Designing a minibinder against a Brevibacillus PH domain protein

Our target was a Pleckstrin Homology (PH) domain-containing protein from Brevibacillus, or possibly one domain of it. The site combined helices, strands and loops, with exposed leucines and a phenylalanine alongside an arginine and accessible backbone groups.

Here is the target sequence: MGRSVHFGKTDFTLRLTGLHTFLALKSTITLPYQSIKHVEVGSFVPPKWMLRMPGTSLSPLNIYEGSFQYKNEWYFLSFTQTDSLLILEVEGHVKYQHVIVQLENPTEVAATLRKYVRQQKAP

And here is the starting binder, 79 residues long: EHEVVRRFRRAMRDMAESEDDEEVKELFEEAGENVGDSLEELLDENDDDEAEEYYARNAEPFAREIADLIRRKVRERRQ

Co-folded model of the target and the binder:
């Protein structure tokens, strides 16, 4: 409970509930599959001096929730650990270039998401 | 300042005052400040009664959940 995903016909949606919504100050992020350029499961350590706009961070504990900006790129972060994160590179979205989220089953989500992204690029 | 933000900061401060572990106490205080500032900014940007009601309903429960998360993360880091 707290972070879930939905695979629509043309969009991937991340939904936050409970504490994550409270900390992120946002309950949903919707990304058209055509905007998703790279899908990875891996580690992410936030850069120093990342601006909170708006977001919540407690960096000694690797807690990041919400919207952040670094070097003129917008990040949506939602995680409390730096490993095993779903990492999305996004182009053409109205706001975010990076979406990085902790999920219970990131490898399965990544595989499914890659399938939908491939289908949008075919034929 | 919005009333829910004052309630949230108060709850984090009260828990910090009761906390024996000095690092955990400092993190509770930092959380009260950082989350409180962010919530105030969000509520200032959004004149949405449903959002304000949601936060007002959950200020103290979420402060307790944040405290529990902080305690768990500190414990994990010390291992």

The binder's second helix lay along the target's Gly55 to Leu58, its third reached from target Leu19 to Thr80, and its first contributed Phe8 against target Phe22. Every structure and binding outcome here was predicted by computer, and none was measured.

A script chose two binder substitutions per trial and applied them to the best design so far, which I'll call the template.

Trial 1. If p.Glu65Gln/p.Ile70Pro were made, binding would be expected to be severely compromised. In the template, Glu65 touched target Leu19, and Ile70 rested on target Leu58 and Leu61. The variant could not be placed reliably and was dropped. Proline lacks the amide hydrogen a helix needs, so I suspect it disrupted the third helix.

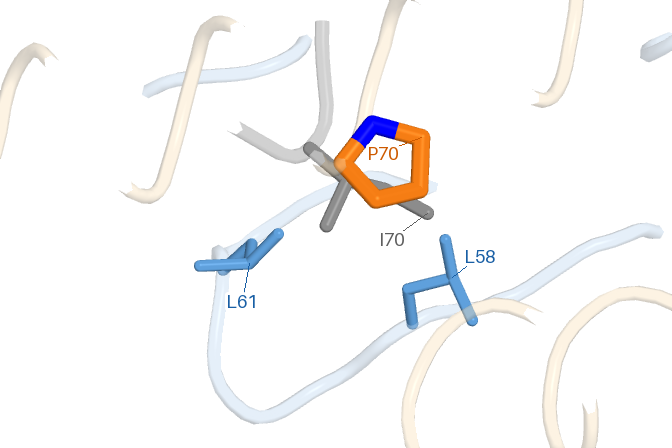
The p.Ile70Pro substitution beside target Leu58 and Leu61, with the old side chain gray, the new one orange and target residues blue. Only one of the repeated predictions is pictured each time, with dashes for its possible hydrogen bonds; the text follows the consensus of the predictions, so the two can differ.

Trial 2. The pair p.Ser38Ile/p.Val74Ile made predicted binding weaker, so the template stayed. Binder Ser38 had hydrogen-bonded to the target's Arg52 and Gly55 backbone, whereas isoleucine merely leaned on that glycine. Binder Ile74 met target Leu61 more fully than valine had, but perhaps too little to repay the lost bonds.

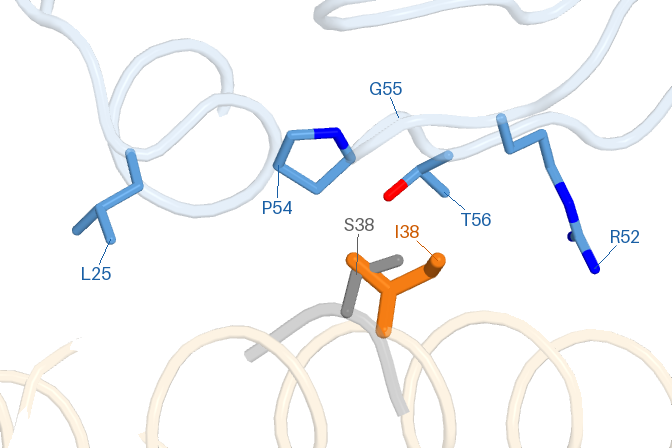
The p.Ser38Ile substitution with target Arg52, Pro54 and Gly55.

Trial 3. In simulations of the complex, p.Ala31Asn/p.Ile66Phe was predicted to bind less favorably than the template and was set aside. Binder Ala31 had touched target Leu58, and binder Ile66 target Leu19. No dependable arrangement emerged, so a polar amide against leucine and crowding by the new ring were only possible explanations.

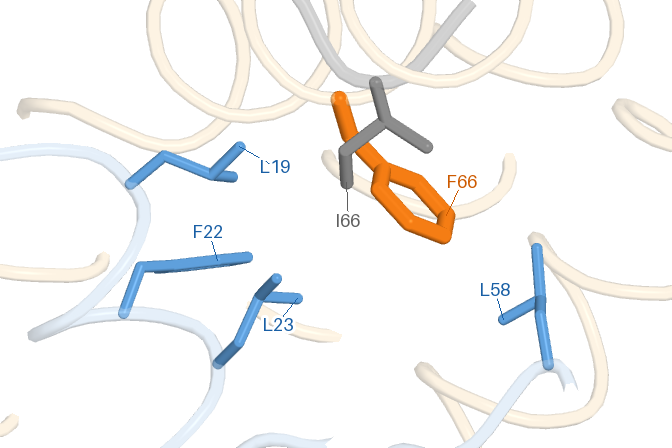
The p.Ile66Phe substitution near target Leu19, Phe22 and Leu23.

Trial 4. With p.Glu65Asp/p.Lys73Trp, binding would be expected to suffer greatly, and the template stood. Binder Glu65 had contacted target Leu19, while binder Lys73 lay against target Leu61 and Thr80, bonding to the latter's backbone. The variant's position was uncertain, though aspartate generally suits helices poorly and tryptophan lacks lysine's flexible reach.

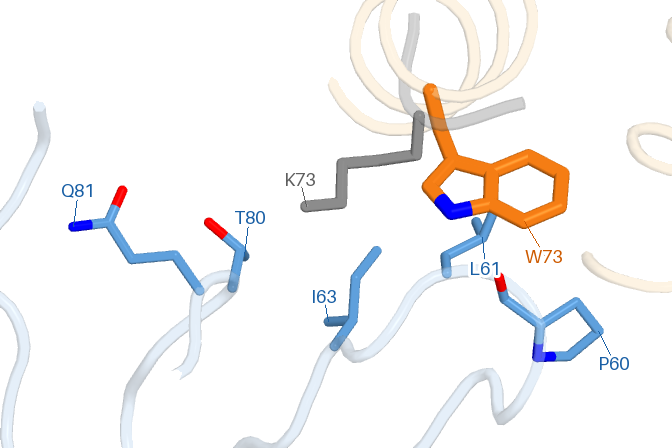
The p.Lys73Trp substitution among target Leu61, Ile63 and Thr80.

Trial 5. The combination p.Glu30Pro/p.Leu69Val weakened computed binding and was discarded. The binder's Glu30 and Leu69 had rested on target Leu58 and Ile63, respectively. Without a trustworthy complex, I can only suggest that proline distorted the second helix or that valine fell short of its partner.

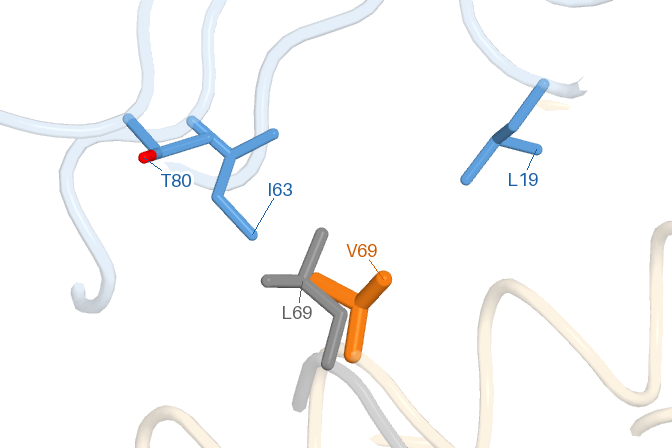
The p.Leu69Val substitution with target Leu19, Ile63 and Thr80.

Trial 6. In the modelled complex, p.Asn34Gln/p.Leu42Tyr bound far more favorably and became the template. Binder Gln34, one methylene longer than asparagine, kept the bond to target Ser57's backbone while also touching and hydrogen-bonding to target Arg52. Binder Tyr42 covered target Leu25, as leucine had, and binder Tyr55 gained a bond to target Thr21's backbone. Glutamine's reach plausibly helped, although either substitution could have contributed.

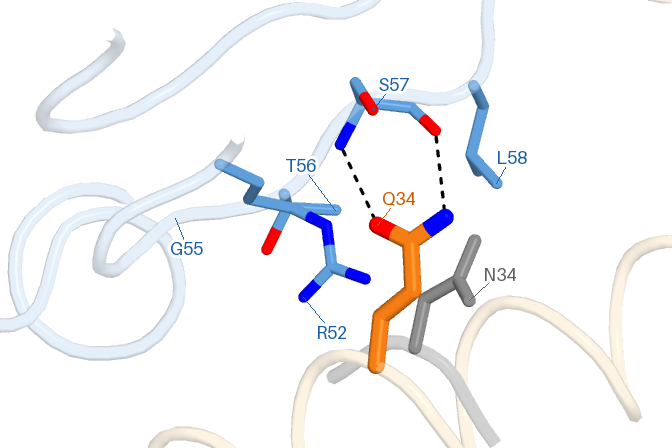
The p.Asn34Gln substitution beside target Arg52 and Ser57.

Trial 7. If p.Gln34Asn/p.Ile66Leu were introduced, binding would be expected to be impaired, so neither was kept. Binder Asn34 still touched target Arg52 but lost the hydrogen bond to it. Binder Leu66 retained only Leu23 of isoleucine's three target partners, Leu19, Phe22 and Leu23. Binder Tyr55's new bond also vanished, leaving several candidate causes.

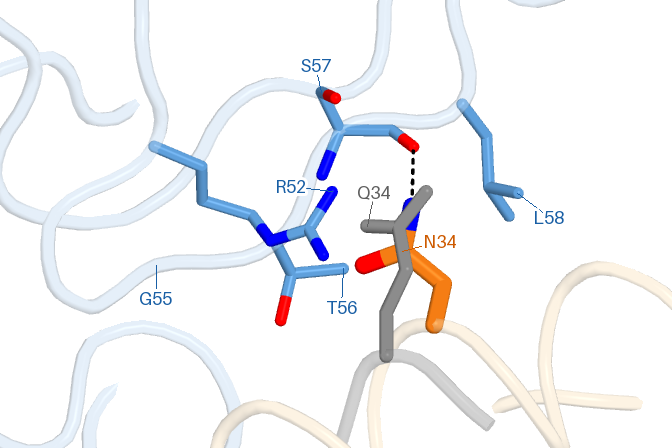
The p.Gln34Asn substitution beside target Arg52 and Ser57.

Trial 8. The pair p.Leu27Phe/p.Leu39Val made predicted binding stronger and was carried forward. Binder Phe27 spanned target Pro60 and Leu61, where leucine had reached only Leu61. Binder Val39 kept target Phe22 and added target Leu25. Elsewhere, binder Tyr54 gained a bond to target Gly18's backbone as binder Tyr55 lost its bond. Aromatic rings sit well against proline, which may explain part of the gain.

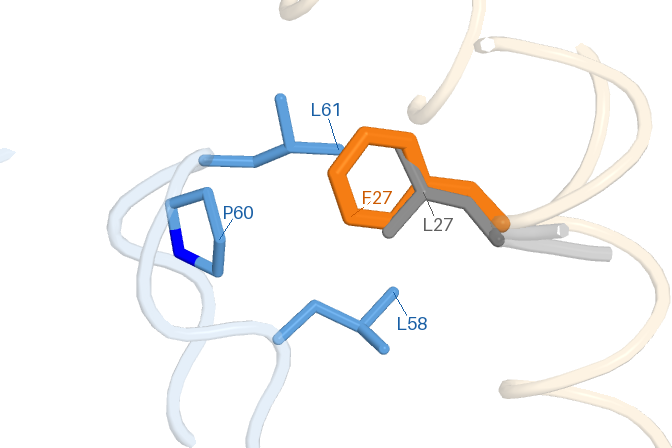
The p.Leu27Phe substitution with target Leu58, Pro60 and Leu61.

Trial 9. In simulations, p.Phe8Met/p.Phe27Tyr was predicted to bind far less favorably than the template and was dropped. Binder Met8 only grazed target Phe22, where the ring had been seated, and binder Val39 lost that partner too. Binder Tyr27 kept target Pro60 and Leu61 and added Leu58, so my suspicion fell on the looser enclosure of target Phe22.

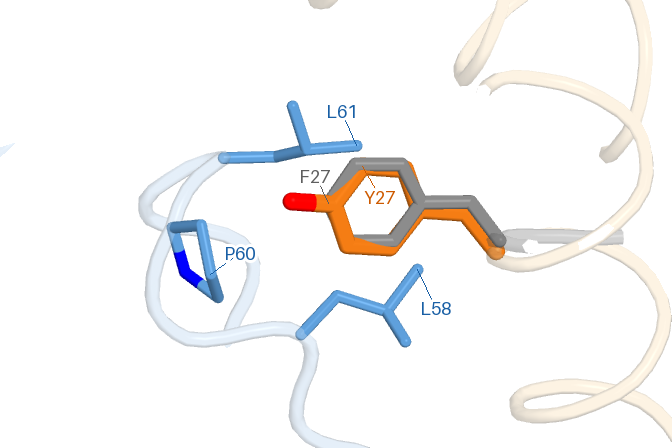
The p.Phe27Tyr substitution near target Leu58, Pro60 and Leu61.

Trial 10. With p.Ser38Asn/p.Ile66Leu, binding would be expected to improve, and this variant became the template. Binder Asn38 preserved serine's bond to target Gly55's backbone and added contact with target Pro54. Binder Leu66 touched target Leu19 and Leu23, where isoleucine had by then reached only Leu23. Notice that the same leucine appeared in trial 7's unfavorable pair, so its value may have depended on its neighbors.

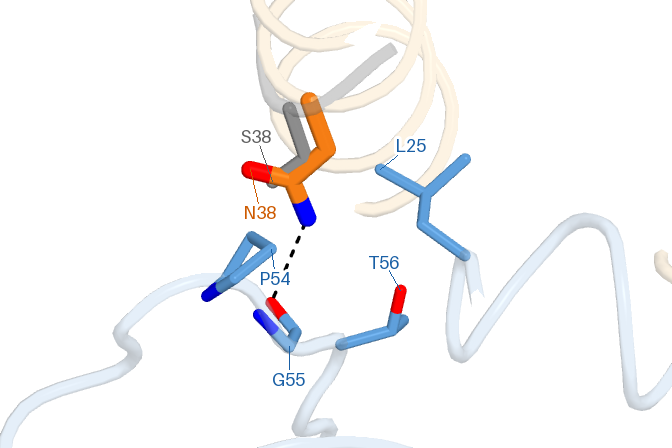
The p.Ser38Asn substitution beside target Pro54 and Gly55.

Trial 11. The combination p.Gln34Tyr/p.Lys73Ile made computed binding much weaker, and the template stayed. Binder Tyr34 lay along target Thr56 to Leu58, bonding to Ser57 but abandoning Arg52. Binder Ile73 kept target Leu61 and Ile63 but lost Thr80, having no polar tip to bond with. The binder's Asn38 and Glu41 picked up target Arg52, apparently without making up the difference.

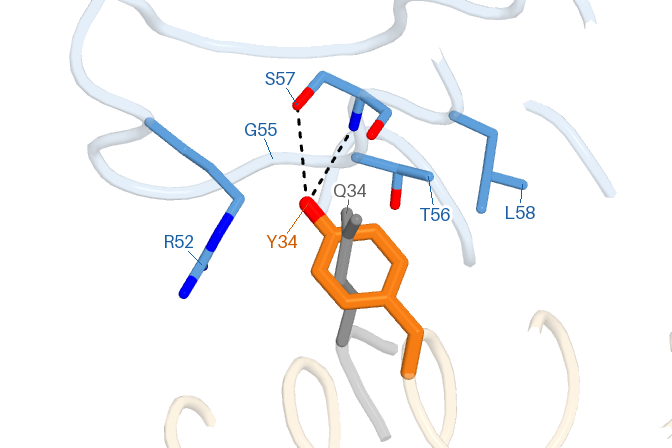
The p.Gln34Tyr substitution with target Arg52, Thr56, Ser57 and Leu58.

Trial 12. In the modelled complex, p.Phe8Met/p.Leu66Ile bound much less favorably than the template and was discarded. This time binder Met8 stayed against target Phe22. Binder Ile66 traded target Leu19 for Phe22, and binder Val35 lost target Leu23 and Thr56, as in trial 9. Methionine had now accompanied two large predicted losses, though never alone.

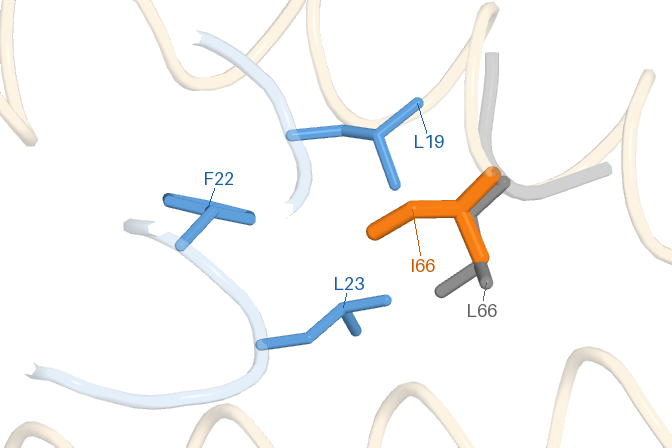
The p.Leu66Ile substitution among target Leu19, Phe22 and Leu23.

Trial 13. If p.Gln34Glu/p.Val35Tyr were made, binding would be expected to be badly compromised, so the template stood. You might anticipate a salt bridge, but binder Glu34 left target Arg52 and settled on Thr56 and Ser57. Binder Tyr35 bonded to target Phe22's backbone and exchanged target Thr56 for Leu25. Its bulk may have displaced neighbors, since the binder's Val39 and Tyr54 lost their respective links to target Phe22 and Gly18.

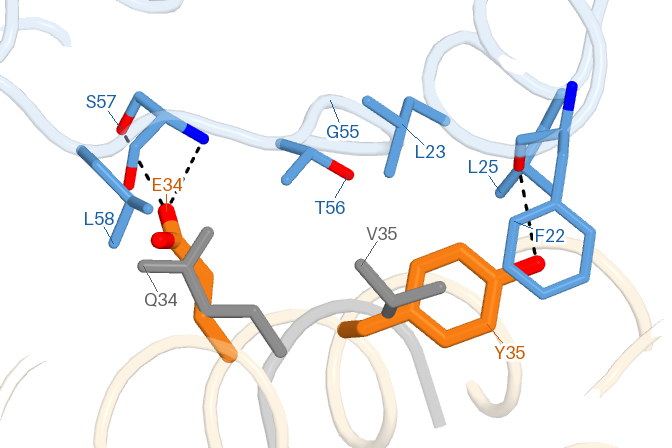
The p.Gln34Glu/p.Val35Tyr substitutions with target Phe22, Leu23, Leu25, Thr56 and Ser57.

Trial 14. The pair p.Val39Arg/p.Tyr55His weakened predicted binding and was set aside. Binder position 39 shifted from target Phe22 to Leu25, while binder His55 kept target Phe22, lost Leu25 and bonded to Thr21. Binder Asp37 also gained a salt bridge to target Arg52. I would infer that these polar gains did not offset poorer hydrophobic cover.

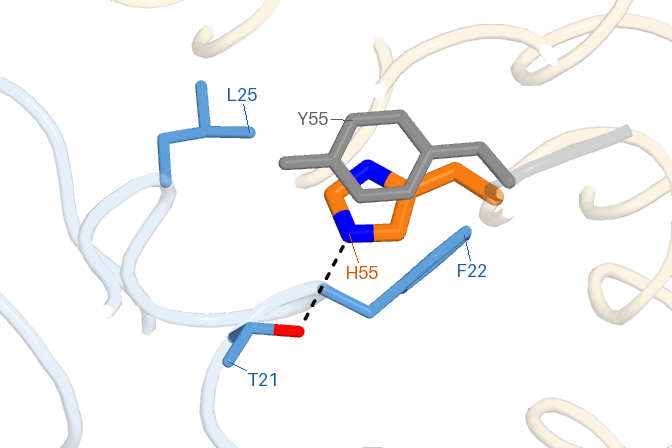
The p.Tyr55His substitution near target Thr21, Phe22 and Leu25.

Trial 15. In simulations, p.Phe8Tyr/p.Phe27Tyr was predicted to bind about as favorably as the template, which was retained. Binder Tyr8 still met target Phe22, and binder Tyr27 added target Leu58 to Pro60 and Leu61. With both rings preserved, the hydroxyls seemed tolerable, pointing again toward methionine as the likelier trouble in trial 9.

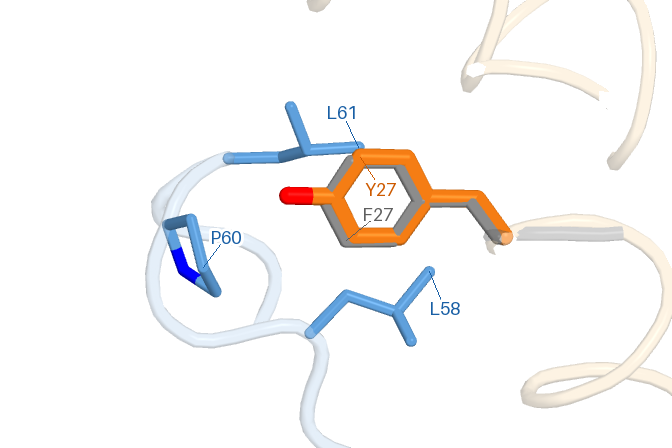
The p.Phe27Tyr substitution with target Leu58, Pro60 and Leu61.

Trial 16. With p.Val39Leu/p.Arg77Leu, binding would be expected to diminish, so neither was adopted. Binder Leu39 touched target Phe22, as valine had. Binder Leu77 exchanged arginine's bond to target Pro60's backbone for contact with target Leu61, and binder Tyr54 lost its bond to target Gly18. Those two missing bonds offered a plausible explanation.

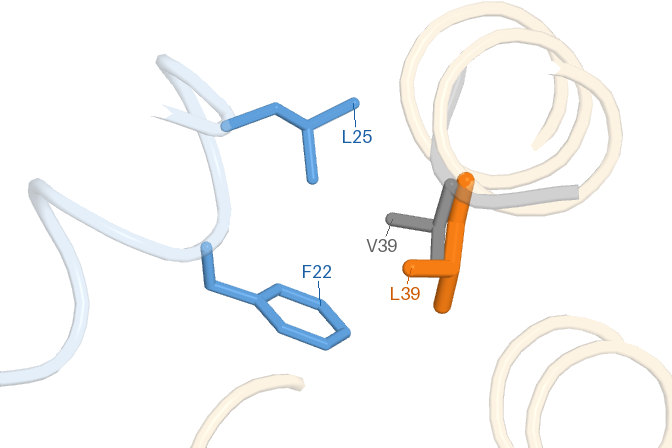
The p.Val39Leu substitution beside target Phe22 and Leu25.

Trial 17. The combination p.Tyr54Trp/p.Arg77Trp made computed binding far weaker and was dropped. Binder Trp54 lay on target Thr21 and Phe22, and binder Trp77 on target Pro60 and Leu61. Their predecessors had bonded to the target backbone at Gly18 and Pro60, and extra ring surface was apparently a poor replacement.

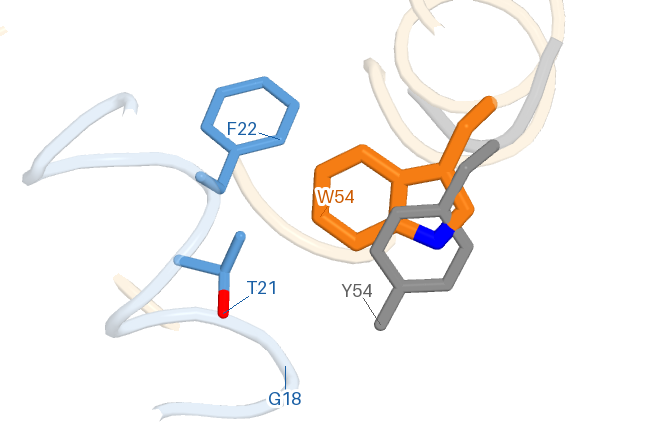
The p.Tyr54Trp substitution near target Gly18, Thr21 and Phe22.

Trial 18. In the modelled complex, p.Ala31Tyr/p.Tyr55Lys bound far less favorably than the template and was discarded. Where alanine had touched only target Leu58, binder Tyr31 also reached target Thr56, Ser57 and Ile63, bonding to Thr56. But binder Lys55 made no lasting contact, giving up tyrosine's cover of target Phe22 and Leu25. That loss, crowding by the new ring, or both may have been responsible.

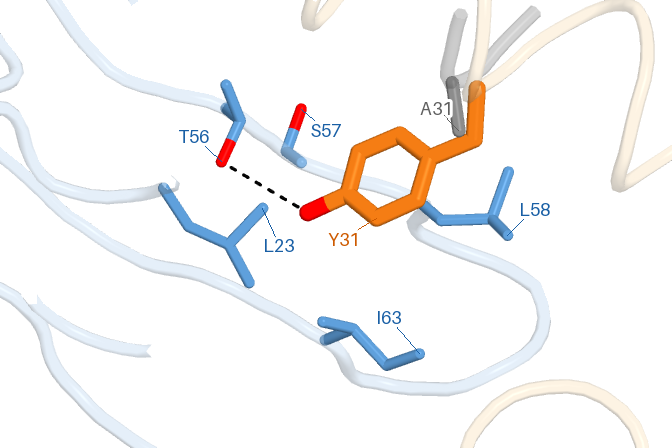
The p.Ala31Tyr substitution among target Thr56, Ser57, Leu58 and Ile63.

The best design overall was therefore the template from trial 10, carrying p.Leu27Phe/p.Asn34Gln/p.Ser38Asn/p.Leu39Val/p.Leu42Tyr/p.Ile66Leu. It was predicted to bind far better than the starting binder, and its interface was modelled with confidence.

Here is its sequence: EHEVVRRFRRAMRDMAESEDDEEVKEFFEEAGEQVGDNVEEYLDENDDDEAEEYYARNAEPFARELADLIRRKVRERRQ

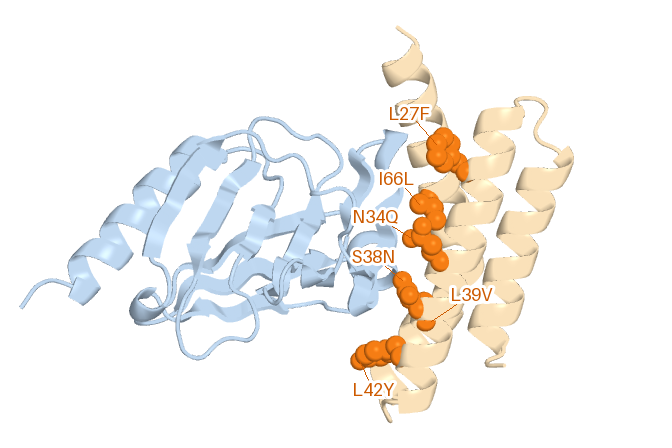
The whole final complex, with the target pale blue, the binder pale orange and side chains that differ from the start as orange spheres.

So what did this target want from a binder? Because substitutions came in pairs, my answers are inferences. First, the predictions favored a hydrophobic enclosure for the target's Leu19, Phe22, Leu23 and Leu25. The binder supplied it with aromatic rings at 8, 42, 55 and 62, compact valines at 35 and 39, and leucine at 66. Around target Leu58, Pro60, Leu61 and Ile63, the favored binder had a ring at 27, a small alanine at 31, and aliphatic side chains at 69, 70 and 74.

Second, the predictions favored polar side chains that reached the target's backbone. Binder Gln34 bridged the target's Ser57 backbone and Arg52 side chain, while the binder's Asn38, Tyr54, Lys73 and Arg77 bonded to the target backbone at Gly55, Gly18, Thr80 and Pro60, respectively.

Finally, the predictions argued against prolines within the binder's helices, methionine at 8, bulky rings at 31 or 35, and positive charges at 39 or 55. Above all, they favored keeping those polar links, since every pair that traded one for a hydrophobic side chain was predicted to bind worse.